A minibinder against an Acinetobacter LysR-type protein

Our starting design is an 86-residue minibinder that lays two helices and an N-terminal loop against a mostly helical target, an HTH LysR-type domain-containing protein from an unclassified Acinetobacter.

The target sequence is: MDRNLQFLAPLNGINEKRLRYFYTVMMFGSMRKAADILNIEQSAMSRQIQLFESELKINLFKRKGRHIIPTEAAYLVLEYFKENKNRENELFDSLT

The binder starts as: SLSEFDFEKFFSKEQRKLYDEPVKLIEEFVKKVRKTKDKEEKEKLLKEFAKEFPPVLKEAKSKGMPSVMIVLLEDVFDFVLEFHAN

Predicted structure:
């Protein structure tokens, strides 16, 4: 694990569905767009993101003017779960 | 009035351009599905999207799309398909 990612070590057991809501906001650049893509209310998307931030005890988004932007921690979370997915893929490939 | 995140801090201009087409494809699919009330036509759209998206991502991957963007797009693609299939 990269030294810069060690503070994320307690992320075992993270709700995978909440992670996917986070990914959708990151992809589409706003709570409203992500909610529209998933055909849910913006308040429901915001709640899912707030629950994920509470679970991690980390702020993933911050205000910049009238918009939100990802924090540095948001990008570290992406990198952490990318590395976990790569590790799983390597294990699977070794078993097949 | 919609804003997009600025990836400039983490990715080159060339890498960011590879992201545009997969994202646009997802957006176009969702717009079509939301307009469609016929169940059979909706299922046809889902099948077409499931066939169309993977080659687009594969091409972007071969052109050097960063692996974190690939993981993000794959997971969101699966999520969008699952959500709209129900």
């Amino acid at each position: 694990m990269d030294r810069n990612l060690q503070f994320l070590a307690p992320l075992n057991g993270i709700n995978e569905k909440r992670l996917r809501y986070f990914y959708t906001v990151m992809m589409f650049g706003s709570m409203r767009k992500a909610a529209d893509i998933l055909n849910i209310e913006q308040s429901a998307m915001s709640r899912q993101i707030q629950l994920f931030e509470s679970e991690l005890k980390i702020n993933l988004f911050k205000r910049k003017g009238r918009h939100i932007i990802p924090t540095e921690a948001a990008y570290l979370v992406l990198e952490y779960f990318k590395e976990n997915k790569n590790r799983e893929n390597e294990l699977f490939d070794s078993l097949t | 009035s919609l804003s997009e995140f600025d990836f400039e801090k983490f990715f080159s201009k060339e890498q960011r351009k590879l992201y545009d087409e997969p994202v646009k494809l997802i957006e176009e699919f969702v717009k079509k599905v939301r307009k469609t009330k016929d169940k059979e036509e909706k299922e046809k759209l889902l099948k077409e999207f499931a066939k169309e998206f993977p080659p687009v991502l594969k091409e972007a991957k071969s052109k050097g799309m960063p692996s974190v963007m690939i993981v993000l797009l794959e997971d969101v693609f699966d999520f969008v398909l699952e959500f709209h299939a129900n």

All structures and effects on binding here come from computation, and none has been tested experimentally.

The binder's first helix runs across target Met27, Phe28 and Ile37, with a salt bridge from its Glu27 to target Lys33. Its third helix stretches from target Leu78 and Lys82, past Tyr23 and Arg20, to Leu38. Phenylalanines in the binder's loop rest near target Tyr75 and Pro70. We compare each variant with the best design so far, which we call the reference.

We begin with F79A, and the resulting binder is predicted to hold the target far more tightly than the starting design. Phe79, in the binder's third helix, lies against target Arg20 and Leu38, while alanine touches only Arg20. Other contacts appear, from binder Val71 to target Tyr23, binder Leu72 to target Leu78, and binder Val23 to target Met27, although binder Ile26 leaves target Phe28. A plausible reading is that the ring is too bulky here, and removing it lets the helix settle along its length. This variant becomes the reference.

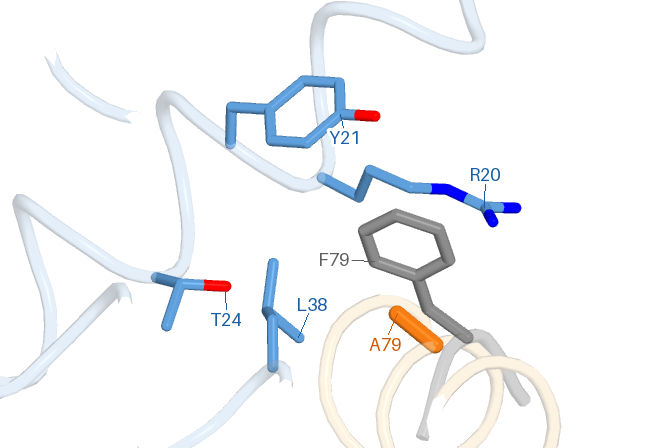
F79A beside target Arg20, Tyr21, Thr24 and Leu38, with the old side chain gray, the new one orange and the target's residues blue. Each close-up shows one of several predicted models, with close polar atoms joined by dashes; the text counts only contacts that most of the models share.

Following E27S/V76I/F83M, the target is expected to be bound less well than by the reference. In the binder's first helix, serine gives up the salt bridge to target Lys33. In the third, Ile76 trades target Met27 for Phe28, and Met83 keeps only Leu38 of the target pocket that phenylalanine fills, which also includes Arg20, Tyr21 and Ile40. The binder shifts, and its Asp75 finds target Arg20 and Tyr23, evidently without compensating. We cannot separate the three edits, and we keep none.

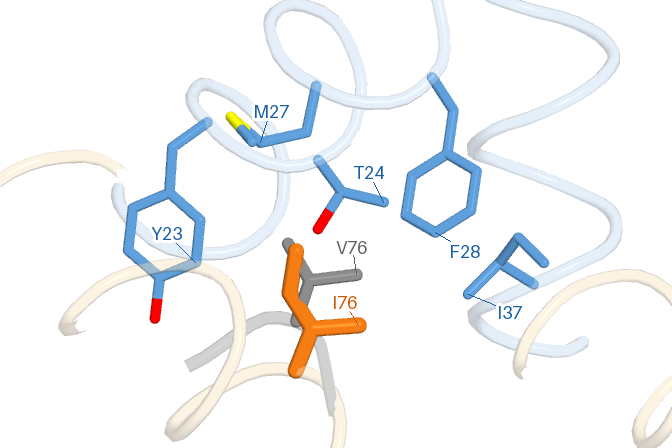
V76I with target Tyr23, Thr24, Met27, Phe28 and Ile37.

For variant S3D/V23I/V80I, predicted affinity is far lower. Asp3 in the binder's loop gains a hydrogen bond to target His67, and Ile80 in the third helix leans more firmly on target Ile37. But Ile23 in the first helix touches only target Phe28, where valine also reaches Met27. The binder moves, and its Ser67 and Val68 lose target Lys82 and Leu78. Extra bulk in a close-fitting surface may be displacing it, though no single edit can be blamed.

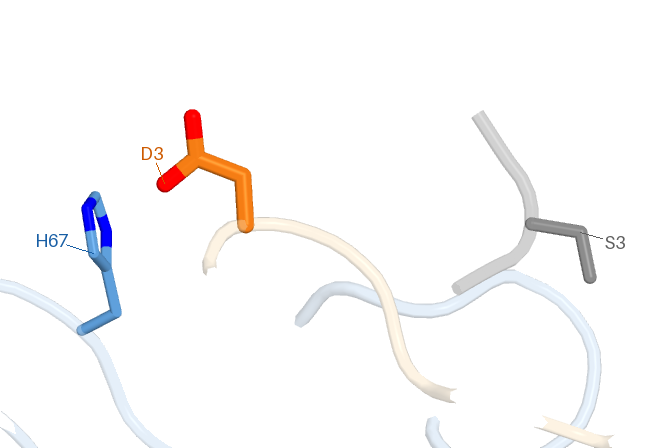
S3D near target His67, with the old binder superimposed on the new pose.

The I26L/D75Y/H84Q change seems to hurt badly in the model. Binder Ile26 rests on target Ile37, whereas leucine only grazes Met27. Tyr75 in the binder's third helix extends beyond aspartate's partner, target Tyr23, to Glu16 and Lys85. Binder Gln84 keeps histidine's hydrogen bond to the target Ile37 backbone but loses Asn39. Meanwhile binder Arg34 loses its salt bridge to target Asp36, and binder Val71 leaves target Tyr23. So one side chain can reach more of the target while the design as a whole suffers.

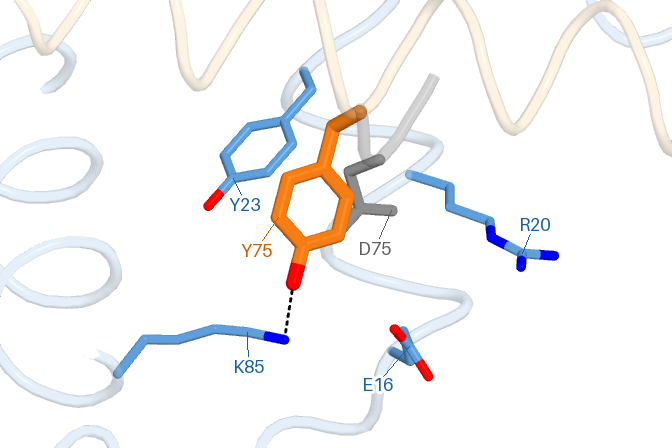
D75Y among target Glu16, Arg20, Tyr23 and Lys85.

Now it is R34A/E82Q/F83T under evaluation, and the result is predicted to be a much looser binder. Alanine in the first helix cannot replace arginine's salt bridge and backbone hydrogen bond to target Asp36. In the third helix, neutral Gln82 loses the salt bridge to target Arg20. Binder Thr83 keeps target Leu38 and makes a backbone hydrogen bond to Asn39, but leaves the rest of the pocket. The pose shifts. Two charge pairs and an aromatic anchor disappear together, which probably explains the loss, though we cannot apportion it.

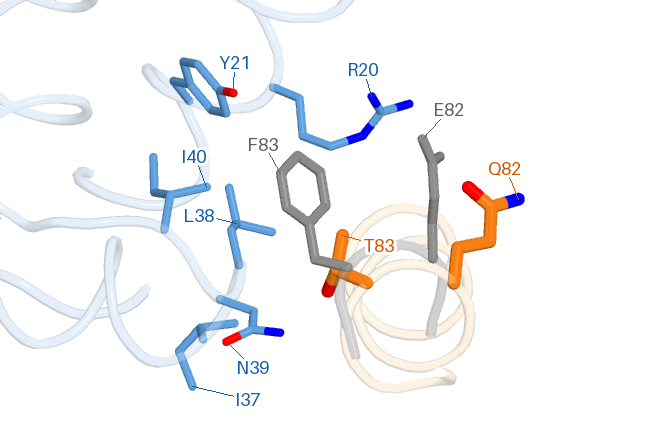
F83T and E82Q with target Arg20, Tyr21, Ile37, Leu38, Asn39 and Ile40.

After F10L, the target is predicted to be bound more weakly. Phe10, in the binder's loop, sits on target Tyr75, while leucine moves to target Leu78 and Glu79. The binder repositions, and the hydrogen bonds from its Arg34 to target Asp36 and its Ser67 to target Lys82 are lost. Perhaps the short, branched leucine fits against Tyr75 poorly and draws the loop elsewhere. The reference still carries only F79A.

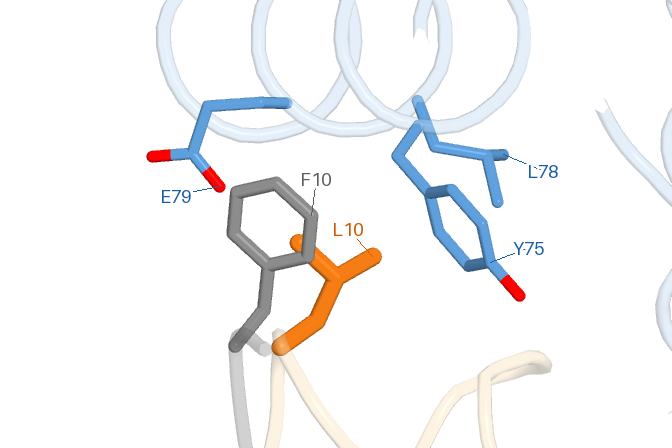
F10L near target Tyr75, Leu78 and Glu79, with the old binder overlaid on the new pose.

Variant V71Y has a higher computed affinity than the reference. Valine, in the binder's third helix, touches target Tyr23 and Lys82. Tyrosine keeps both, adds Leu78, Phe81 and Lys85, and forms a hydrogen bond to Tyr23. Aromatic rings and the hydrocarbon stems of lysines make good surroundings for another ring, so this looks like a hollow that valine underfills. Binder Leu72 and Val76 give up target Leu78 and Thr24, apparently at an acceptable cost. We carry V71Y forward.

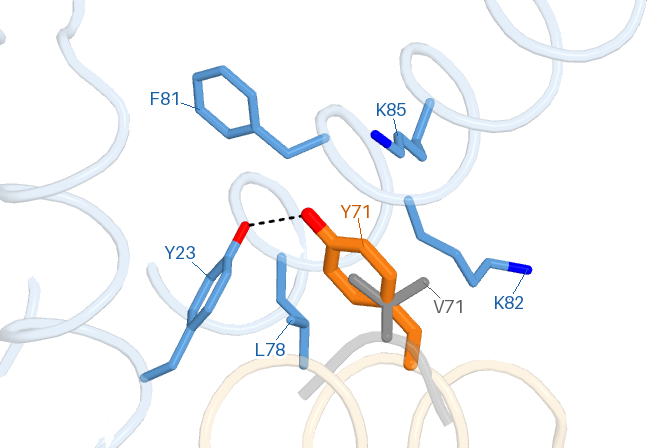
V71Y among target Tyr23, Leu78, Phe81, Lys82 and Lys85.

The Y19W change appears to do severe harm to predicted binding. Tyr19 in the binder's first helix lies against target Met27, and tryptophan finds no lasting contact at all. Farther along that helix, Val23 loses target Met27 and Arg34 loses its hydrogen bond to the target Asp36 backbone. The larger ring probably cannot take tyrosine's place, and the helix sits less well as a result. Tyrosine stays.

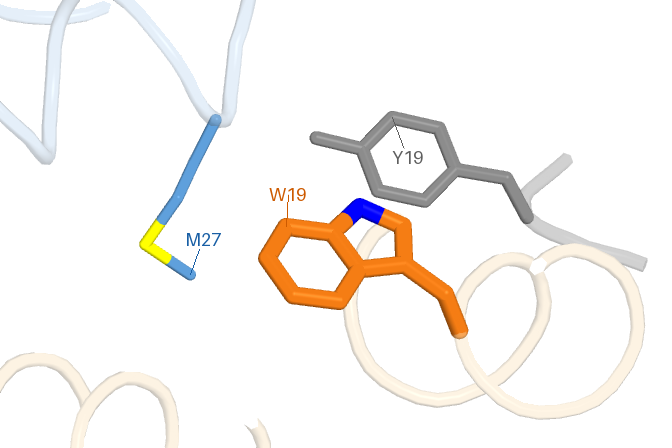
Y19W beside target Met27.

When E4N is evaluated, the binder is predicted to be about as tight as the reference. Glu4 in the binder's loop has no persistent partner, and asparagine merely brushes target Met27. Nearby, binder Asp6 gains a salt bridge to target Lys64 while binder Phe7 leaves target Tyr75. The loop seems to swap one peripheral contact for another, and we do not adopt the edit.

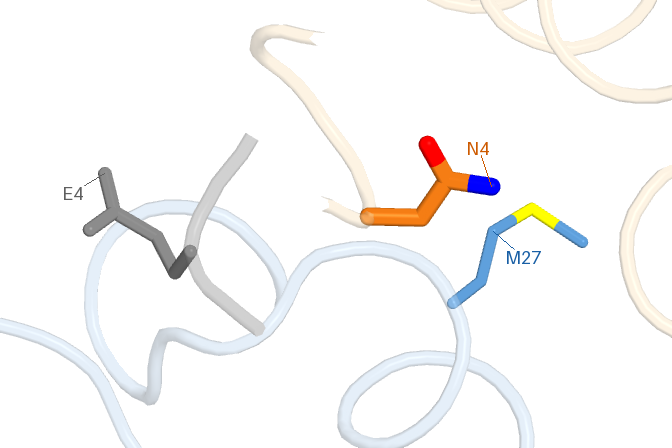
E4N near target Met27, with the old binder superimposed on the new pose.

Following F7Q/F10M/D75E, the target is expected to be bound better. In the binder's loop, Gln7 only skims target Tyr75 and Pro70, while Met10 keeps phenylalanine's contact with Tyr75 but not with Glu72. In the third helix, Glu75 still touches target Tyr23 and, being one carbon longer than aspartate, reaches a salt bridge with target Lys85, although it also lies near the like-charged Glu16. That bridge is an appealing explanation, and flexible methionine may suit Tyr75 better than leucine does, but neither edit is isolated. All three enter the reference.

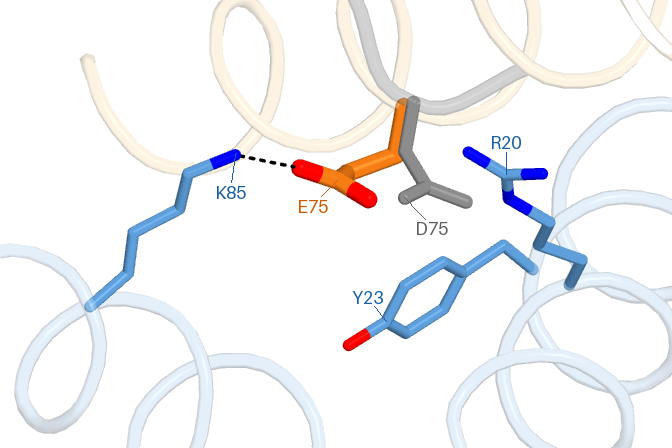
D75E with target Arg20, Tyr23 and Lys85.

For variant Q7F/M10W/E75L, modelled affinity is much lower. Binder Phe7 and Trp10 both lie against target Tyr75. Binder Leu75 keeps target Tyr23 and avoids the repulsion from Glu16, but cannot pair with Lys85. Binder Tyr71 also loses both its packing and its hydrogen bond with target Tyr23. A hydrophobic side chain between two charged target residues may be a poor match, as the variant containing D75Y also suggests, but both results involve other edits.

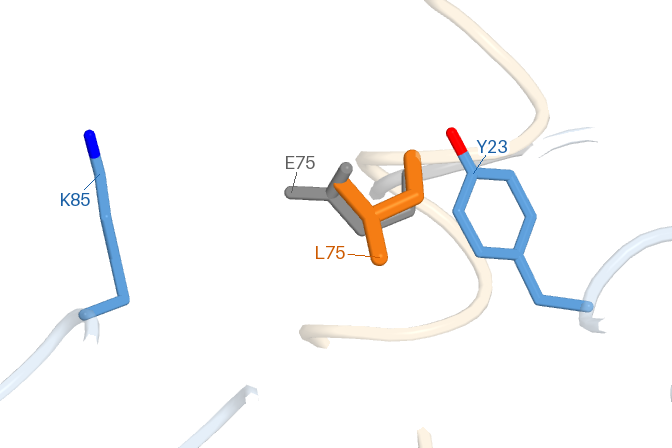
E75L beside target Tyr23 and Lys85.

The E4N change, made on this newer reference, seems to do nothing for predicted binding. Where glutamate has no stable contact, asparagine now touches target Phe28 and Gly29 and makes hydrogen bonds to the backbones of Met27 and Ile68. However, binder Glu75 loses target Lys85, and binder Leu72 loses target Leu78. Gains and losses may cancel, or these contacts may simply count for little. The reference stands.

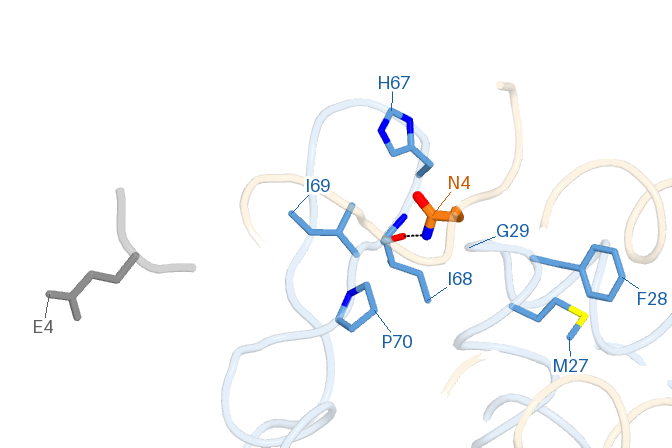
E4N with target Met27, Phe28, Gly29 and His67 through Pro70, with the old binder overlaid on the new pose.

With Y71F under evaluation, we get a binder predicted to match the reference. Phenylalanine loses the hydrogen bond to target Tyr23 but keeps the packing against Tyr23, Leu78, Phe81, Lys82 and Lys85, while binder Leu72 gains target Met26 and Met27. This suggests that the benefit of V71Y comes mainly from the ring, with the hydroxyl optional. We keep tyrosine.

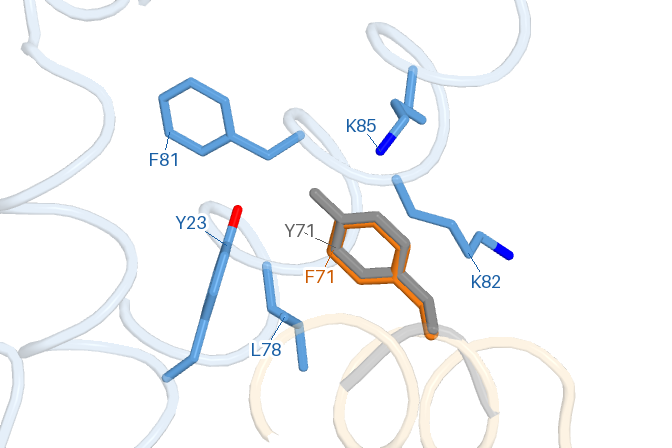
Y71F among target Tyr23, Leu78, Phe81, Lys82 and Lys85.

After R34K, the target is expected to be bound about equally well. Lysine in the binder's first helix preserves both the salt bridge and the backbone hydrogen bond to target Asp36, losing only arginine's packing against it. A long, positively charged side chain of either kind appears sufficient, and arginine remains.

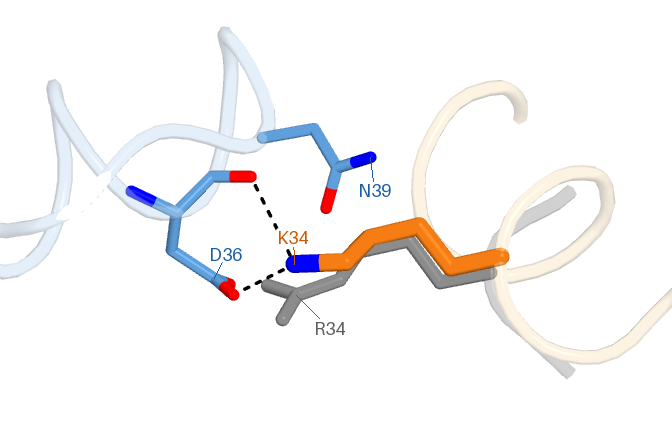
R34K near target Asp36 and Asn39.

Variant L2N shows a similar computed affinity to the reference. Neither leucine nor asparagine at this tip of the binder holds on to the target, so exchanging a hydrophobic side chain for a polar one presumably has little to disturb. The edit is not kept.

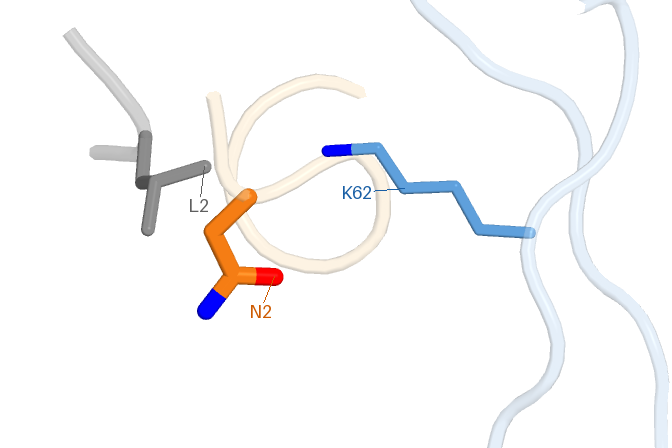
L2N with target Lys62.

The E4N/F5E/M10F change seems to leave predicted binding about where it is. In the binder's loop, position 4 stays free of the target, Glu5 gives up phenylalanine's contact with target Glu72, and Phe10 touches both Glu72 and Tyr75, where methionine touches only the latter. Binder Ile26 and Leu72 regain target Ile37 and Met27. The loop evidently tolerates several arrangements, though offsetting effects are possible. The reference is unchanged.

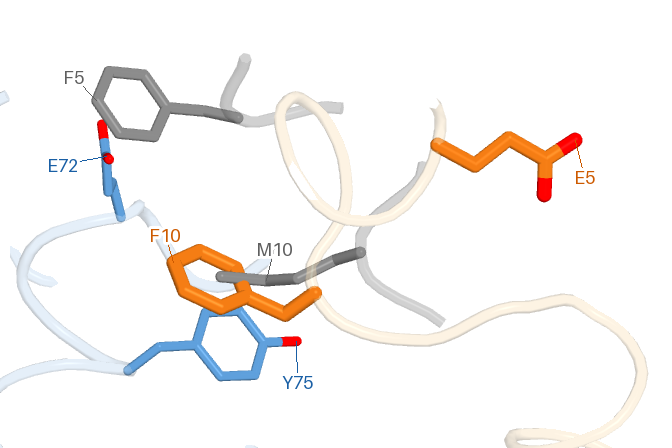
M10F and F5E near target Glu72 and Tyr75.

The best design overall therefore carries F7Q/F10M/V71Y/D75E/F79A. It has a confidently modelled interface and is predicted to bind far better than the starting design.

Its sequence is: SLSEFDQEKMFSKEQRKLYDEPVKLIEEFVKKVRKTKDKEEKEKLLKEFAKEFPPVLKEAKSKGMPSVMIYLLEEVFDAVLEFHAN

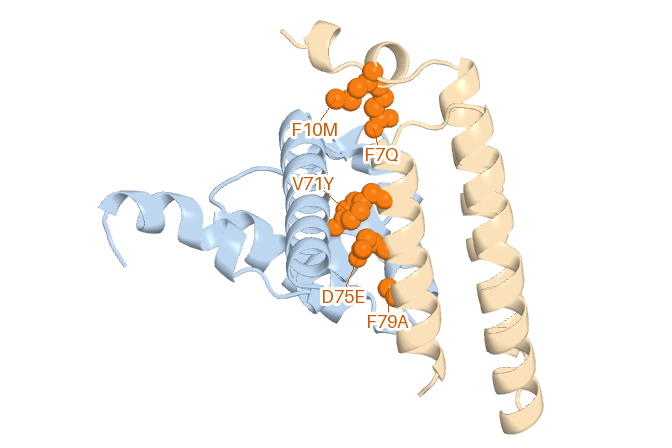
The whole final complex, with the target pale blue, the binder pale orange and the side chains that differ from the start as orange spheres.

So what does this target want? The predictions favor a third helix with a small residue at binder position 79, facing target Arg20, and an aromatic ring at 71, filling the hollow between target Tyr23, Leu78, Phe81, Lys82 and Lys85. Single edits support both choices. With less certainty, since these positions change only in combination, they favor glutamate at binder 75 near target Lys85, glutamate at 82 for target Arg20, and phenylalanine at 83 against target Tyr21, Leu38 and Ile40.

On the first helix, they favor Tyr19 and Val23 against target Met27, Glu27 paired with target Lys33, and arginine or lysine at 34 for target Asp36. The binder's loop is more permissive, with methionine or phenylalanine at 10 resting on target Tyr75. The predictions argue against leucine at binder 10, tryptophan at 19 and phenylalanine at 79, and more tentatively against removing the charge pairs or putting a large uncharged side chain at 75. Extra contacts at the binder's N-terminal tip bring no predicted gain in these variants.